# A minibinder against a transglycosylase SLT domain protein

The target is a transglycosylase SLT domain-containing protein from Acinetobacter baumannii.

Target sequence: GIAKANNFAQIESLYGLPAGTLAALILQESGADAGARSPTGAIGLFQTTSVFRKQYGLNAKSSTEEIATAAAKDLSKHLADFGAMDKALMAYNAGAGGLRTYLKGGLSDSKRK

Starting binder: MTKKERVDMMTSQAGLMVLTQVVGAFGQDEEVMKKVRKFAKANHKFKKNPDKYPAEQAAKLDELLAAVAKRDPAAAKRMRDMYNSMVQEAKNQ

In silico complex, binder last:
């Protein structure tokens, strides 16, 4: 499926992520629906926001593999910053600031991707 | 942020951690992967509207972990324990 066609295992290995991370993420974020769009403007398999896309140089011509690589880079950075995969996934979803607020006892207004 | 909001957010995140581990260990097992897809959908719906879907999310997690337990009962126990621990941590804050 999508994971094999877009080299998710190789990307996960390159960025030090557990096997299955990217496939699980797209199932959770979009139901693996490339056409998914949230009310707040997140798009595609990985539900990327405009801010995320600017940060990682993504645009309408970006391939699924390129977008997966950006997601893996972002997760890898969060994994290095927070030391645990559960926290890296939270930071991906809520932003590093949102995660830090949660860890201090609350997310009052989460800017989820 | 209310305690309920914190617990709901962590419940969704714990579900994602289970999905990651199951896909990583059982990604070539189509019977398990069918349960993965059903739970992923329920977990996504729960994330978007936690007041409407807590029973569906819980039921699909149970079905997924039952399928995992048929292959590797120790893995299913570890995944359930991790899930429960993450949710309990949120309740304790």
């Amino acid at each position: 499926g999508i994971a094999k066609a877009n080299n998710f295992a190789q990307i996960e290995s390159l960025y030090g992520l557990p096997a299955g991370t990217l496939a699980a993420l797209i199932l959770q974020e979009s139901g693996a629906d490339a056409g998914a769009r949230s009310p707040t403007g997140a798009i595609g398999l990985f539900q990327t926001t405009s801010v995320f896309r600017k940060q990682y140089g993504l645009n309408a011509k970006s391939s699924t593999e390129e977008i997966a690589t950006a997601a893996a880079k972002d997760l890898s950075k969060h994994l290095a910053d927070f030391g645990a995969m559960d926290k890296a996934l939270m930071a991906y979803n809520a932003g590093a600031g949102g995660l830090r607020t949660y860890l201090k006892g609350g997310l009052s207004d989460s800017k989820r991707k | 942020m209310t305690k309920k909001e914190r617990v709901d957010m962590m419940t969704s995140q714990a579900g994602l951690m289970v999905l990651t581990q199951v896909v990583g260990a059982f990604g070539q097992d189509e019977e398990v992967m069918k349960k993965v897809r059903k739970f992923a959908k329920a977990n996504h719906k729960f994330k978007k509207n936690p007041d409407k879907y807590p029973a569906e999310q819980a039921a699909k997690l149970d079905e997924l972990l039952a399928a995992v337990a048929k292959r590797d009962p120790a893995a299913a126990k570890r995944m359930r324990d991790m899930y429960n621990s993450m949710v309990q941590e949120a309740k304790n804050q």

All structures and binding outcomes here are predictions drawn from modelled interfaces, and none was measured.

## Helices 1 and 2 against the target's helical face

Variant Val36→Leu had a predicted affinity similar to that of the starting design, which remained the running best. Valine and leucine alike only grazed target Leu27 from the binder's helix 2, so the extra carbon found no new partner. Elsewhere, binder Leu16 lost contact with target Leu25.

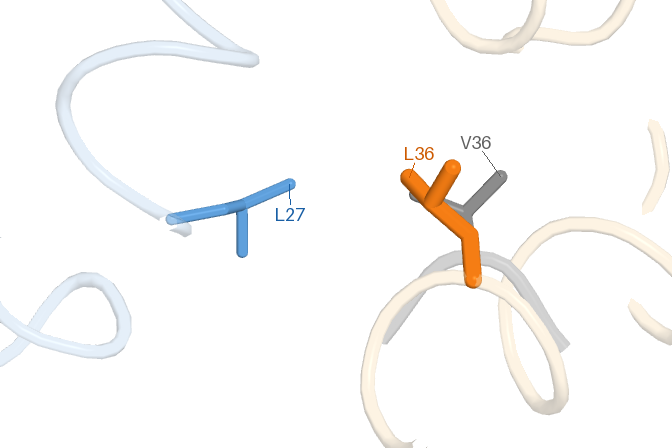
Val36→Leu beside target Leu27, with the old side chain in gray, the new one in orange and target residues in blue. Throughout, dashed lines are the polar contacts of just the one model drawn; the description keeps to bonds found in a majority of the models.

Introduced together, Gly24→Tyr + Arg37→Val severely compromised predicted affinity. Binder Gly24, in helix 1, had sat just at the edge of target Ala19 and Gly20, and binder Arg37 had brushed target Leu27. The variant could not be placed reliably on the target. A ring may not fit where glycine sat, but either mutation could have been responsible.

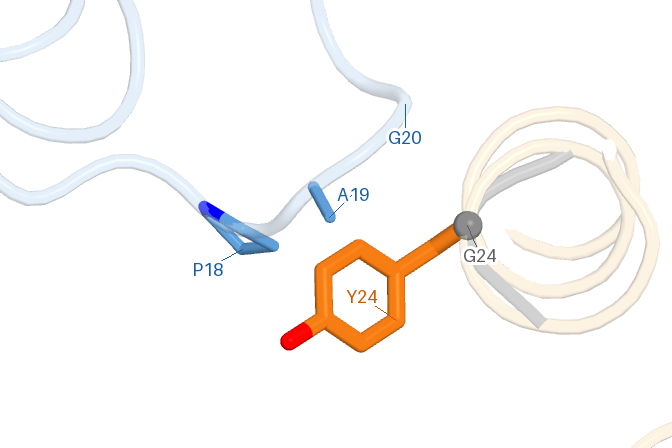
Gly24→Tyr overlaid on the earlier design's pose, near target Pro18, Ala19 and Gly20.

With Gln13→Leu + Gly24→Phe, predicted binding went down sharply. Binder Gln13, also in helix 1, had rested against target Met90, and the variant had no trustworthy binding mode. Leucine removed a polar amide, while phenylalanine again put a ring at binder position 24, a shared feature that was suggestive without being decisive.

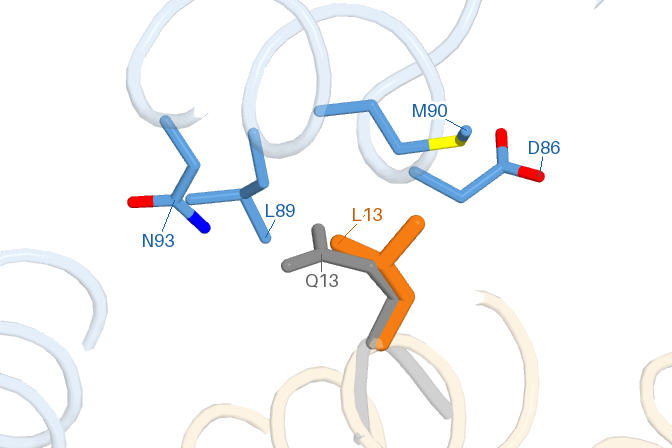
Gln13→Leu overlaid on the earlier design's pose, among target Asp86, Leu89, Met90 and Asn93.

Variant Gln13→Leu + Val23→Trp behaved as a weaker binder in the model. Binder Val23 had lain against target Gly20, and once more the placement of the variant was uncertain. Tryptophan may be too large for such a close approach, although the loss of the glutamine could equally have mattered.

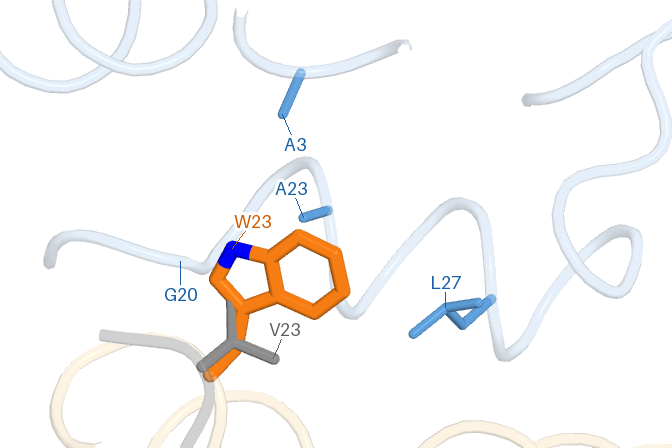
Val23→Trp with target Ala3, Gly20, Ala23 and Leu27.

For Met17→Pro, predicted affinity was lower than for the running best. The binder's methionine had stretched across target Met85, Asp86 and Leu89, whereas proline reached only Leu89. Proline also lacks the backbone NH that a helix uses for hydrogen bonding, so strain in helix 1 probably compounded the lost packing.

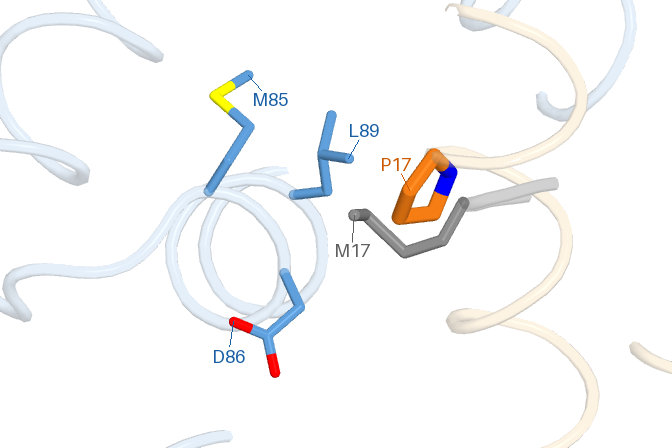
Met17→Pro facing target Met85, Asp86 and Leu89.

Val23→Ile improved predicted affinity and became the running best. Isoleucine kept valine's contact with target Gly20 and extended it to target Ala23 and Ala24. These small residues present a shallow, nonpolar surface, and one additional carbon seems to have covered it better.

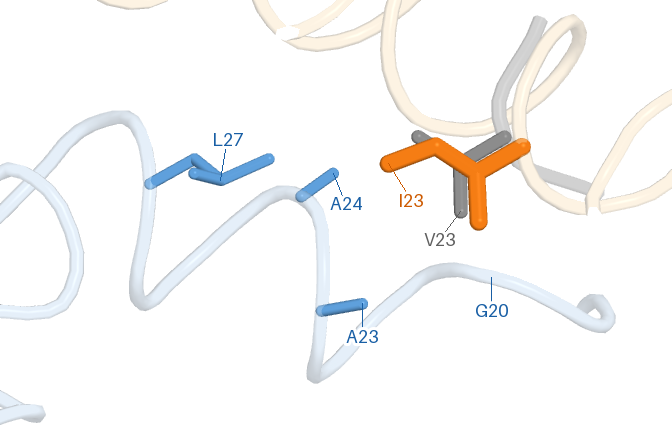
Val23→Ile with target Gly20, Ala23, Ala24 and Leu27.

When Gly24→Lys was applied, predicted binding fell steeply. The glancing approach of the binder's glycine to target Ala19 and Gly20 gave way to a complex that could not be modelled with confidence. This time the position was changed alone. Taken with the tyrosine and phenylalanine variants, it suggested that the target's loop leaves little room for a large side chain, charged or aromatic.

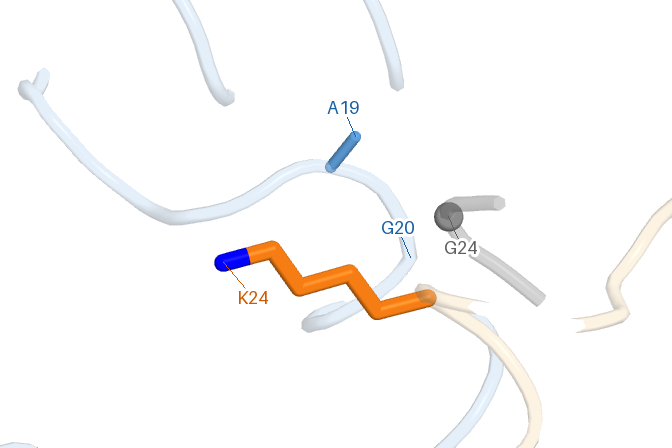
Gly24→Lys next to target Ala19 and Gly20.

## The start of helix 1 and target Tyr102

Variant Met9→Leu was predicted to be about equivalent to the running best and was not kept. The binder's methionine had touched both Met90 and Tyr102 of the target, while the shorter, branched leucine retained only Met90. Reaching the tyrosine from this position appeared to be dispensable.

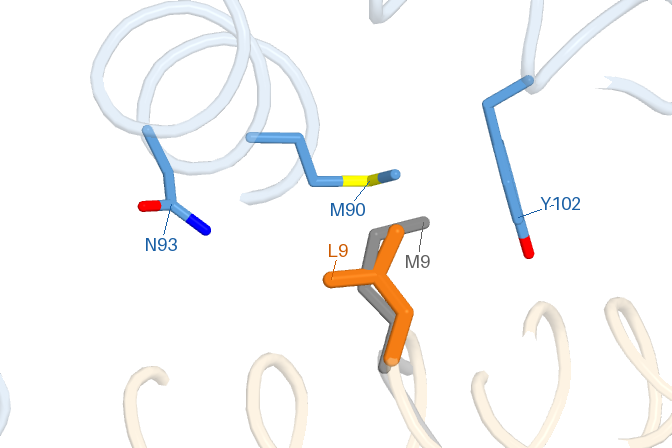
Met9→Leu near target Met90, Asn93 and Tyr102.

For Arg6→Asn, computed affinity was again similar, leaving the running best unchanged. Binder Arg6 had lain along target Tyr102 and Gly105, and asparagine kept just the tyrosine contact. Neither the positive charge nor the longer reach seemed to contribute much.

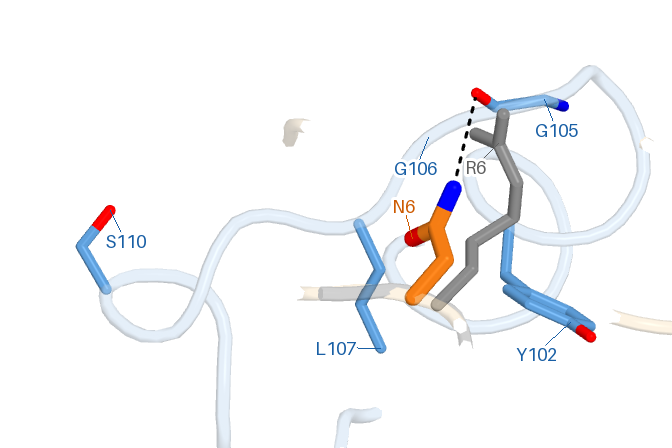
Arg6→Asn with target Tyr102, Gly105, Gly106 and Leu107.

## Helix 2 and target Leu27 to Ser30

Introduced into the binder, His44→Arg greatly improved predicted affinity and was carried forward as the running best. Histidine had made a hydrogen bond to the backbone of target Gln28. Arginine instead lay against target Gln28 and Ser30. Its long chain and flat guanidinium group may suit this polar helix end, though the contacts alone did not account for so large a gain.

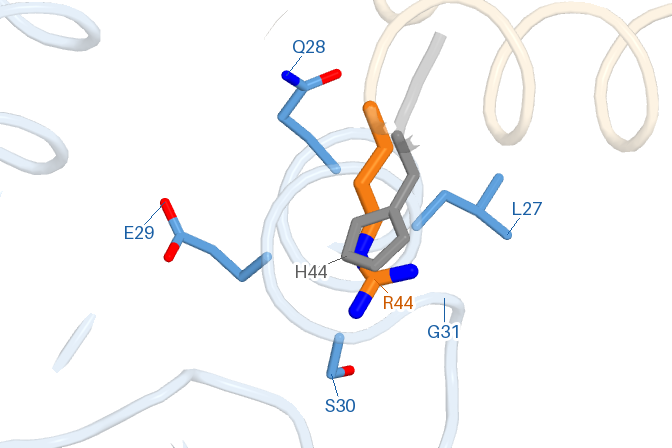
His44→Arg along target Leu27, Gln28, Glu29, Ser30 and Gly31.

With Asn43→Gln, predicted binding stayed flat, and the mutation was not retained. The longer amide preserved the hydrogen bond to target Gln28 and also leaned against that residue. Elsewhere, binder Gln13 met target Leu89, binder Arg44 hydrogen-bonded to the backbone of target Leu27, and binder Lys47 formed a salt bridge with target Glu29. A longer list of contacts did not translate into a better predicted interface.

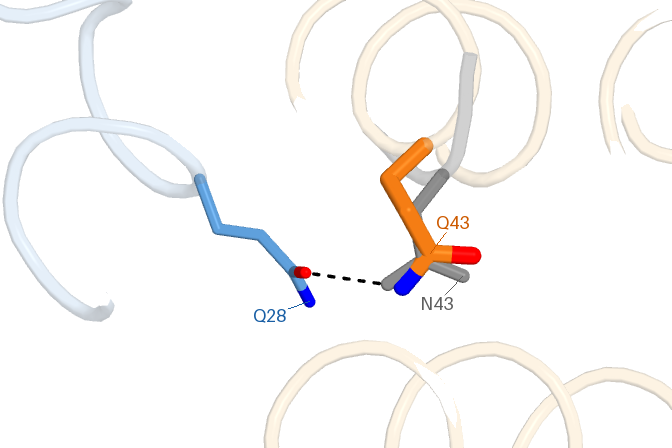
Asn43→Gln opposite target Gln28.

Variant Ala40→Gly + Arg44→Lys behaved as a compromised binder in the prediction. Binder Ala40 had nestled against target Leu27, which glycine scarcely reached. Lysine kept arginine's contacts with target Gln28 and Ser30 and added Glu29. The cost could have come from the missing methyl group, glycine's poor helix propensity or the loss of the guanidinium, and the paired change could not separate them.

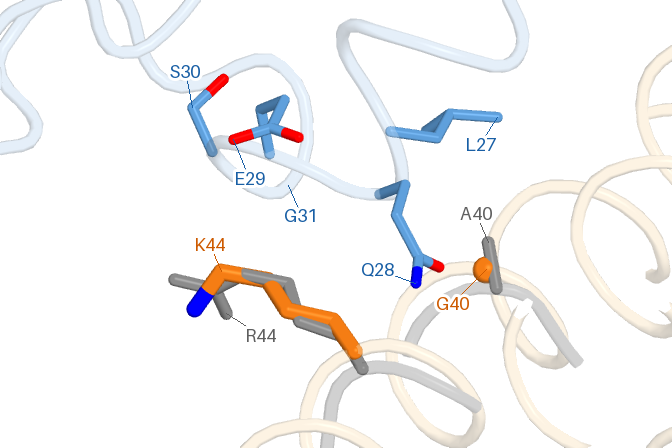
Ala40→Gly + Arg44→Lys with target Leu27 through Gly31.

For Ala40→Leu, predicted affinity was far below that of the running best. Where the binder's alanine had fitted against target Leu27, leucine left the model without a dependable docking arrangement. The likely reading is that the two helices approach closely enough to admit a methyl group but not a branched chain.

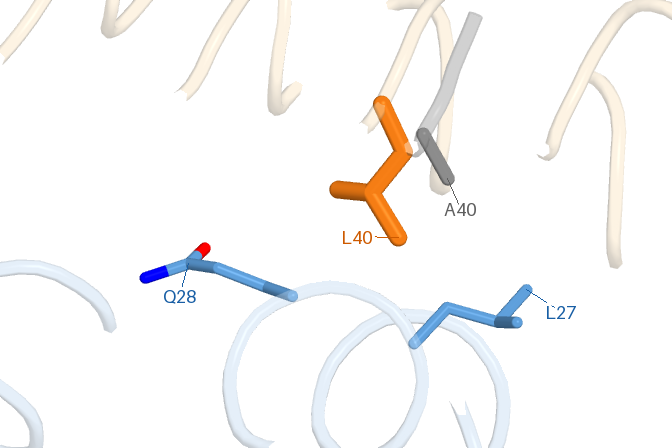
Ala40→Leu beside target Leu27 and Gln28.

## Helix 4 and the rim around target Tyr102

Ala74→Glu conserved predicted affinity and was set aside. Neither residue at this site in the binder's helix 4 made lasting contact with the target, so the new negative charge presumably had nothing there to attract or repel.

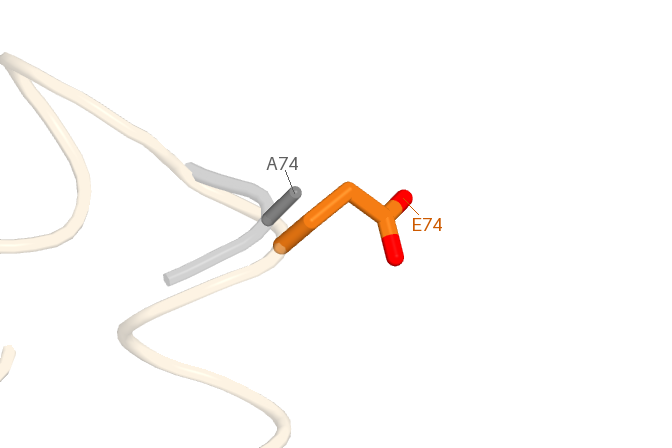
Ala74→Glu, with no target residue close enough to be drawn.

When Arg6→Leu was applied, predicted binding held level, and the running best stood. Like asparagine before it, leucine stayed on target Tyr102 and let go of Gly105, while binder Gln93 settled against the same tyrosine. Charged, polar and nonpolar side chains thus all appeared acceptable at binder position 6.

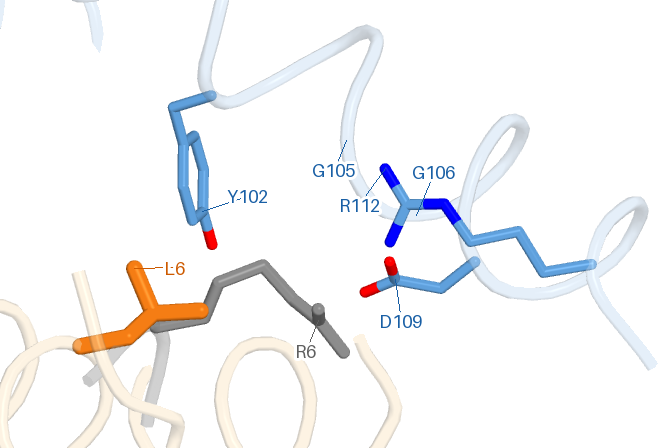
Arg6→Leu with target Tyr102, Gly105, Gly106, Asp109 and Arg112.

Variant Met10→Trp was modelled as roughly equal to the running best and was not adopted. The indole kept methionine's contacts with target Met90 and Tyr102 and also reached Leu99. Binder Gln13 gained a hydrogen bond to the backbone of target Leu89, while binder Arg6 lost target Gly105. This part of helix 1 apparently had room for bulk but no need of it.

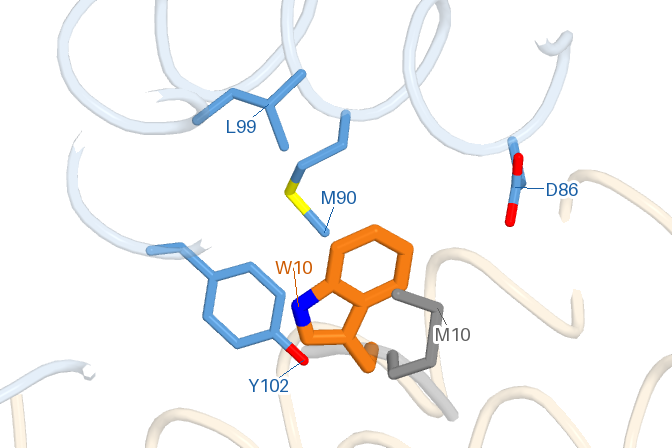
Met10→Trp among target Asp86, Met90, Leu99 and Tyr102.

For Gln93→His, predicted affinity was similar, so the glutamine stayed. At the binder's C-terminus, glutamine had only skimmed target Tyr102, whereas histidine rested on target Gly106. Binder Arg6 again lost target Gly105, so the change looked like an exchange of peripheral contacts.

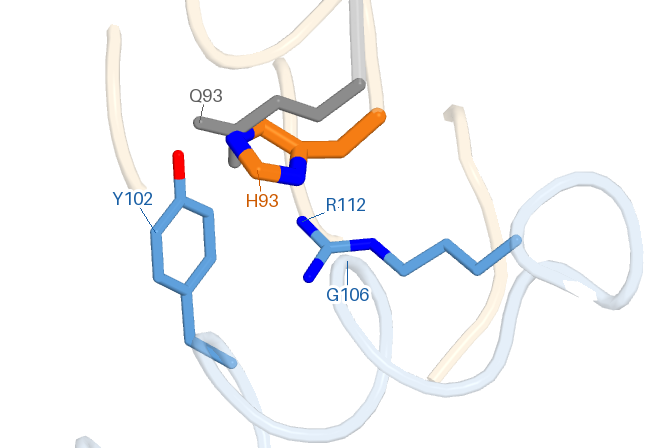
Gln93→His near target Tyr102, Gly106 and Arg112.

## The surface around target Thr21

Introduced together, Thr20→Ile + Val36→Leu improved predicted affinity, and both were kept. Binder Thr20, in helix 1, had touched only target Thr21, while isoleucine also reached target Ala24 and Leu89. Replacing a hydroxyl with hydrocarbon plausibly suited this nonpolar patch. Binder Leu36 still only grazed target Leu27 and had been neutral by itself on the starting design. That pointed toward the isoleucine, but Thr20→Ile was never tried alone, so the gain could be assigned only to the pair.

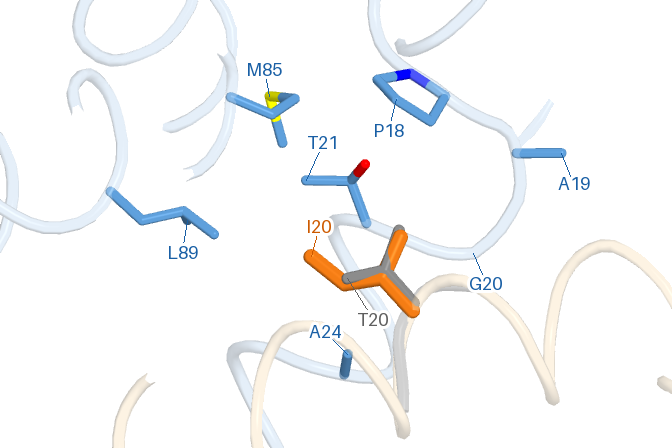
Thr20→Ile with target Thr21, Ala24, Met85 and Leu89 and the neighbouring loop.

## The whole interface

The best design overall carried Thr20→Ile + Val23→Ile + Val36→Leu + His44→Arg. It was predicted to bind far better than the starting design, with a confidently modelled interface.

Final binder: MTKKERVDMMTSQAGLMVLIQVIGAFGQDEEVMKKLRKFAKANRKFKKNPDKYPAEQAAKLDELLAAVAKRDPAAAKRMRDMYNSMVQEAKNQ

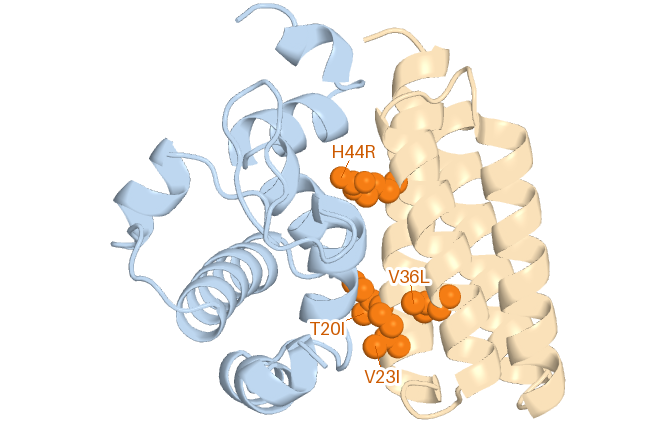
The final complex, with the target in pale blue, the binder in pale orange and the side chains that differ from the start as orange spheres.

Against this target, the predictions favor a largely nonpolar face on binder helix 1. Leu16, Met17, Ile20 and Ile23 of the binder covered the target surface running from Gly20 and Ala24 to Met85 and Leu89, and medium-sized aliphatic side chains appeared to suit it. Binder Met9, Met10 and Gln13 continued that face over target Met90, with the methionines reaching Tyr102. On helix 2, the predictions favor a small alanine at binder position 40 against target Leu27, an amide at 43 to hydrogen-bond with target Gln28, and arginine at 44 along target Gln28 and Ser30. Binder positions 6, 9, 10, 36, 74 and 93 tolerated the substitutions tried.

The predictions argue against large side chains at binder positions 24 and 40, where the target seems to come closest, and against proline at 17. Leucine at 13, tryptophan at 23, glycine at 40 and lysine at 44 also deserve caution, although each appeared only alongside another mutation.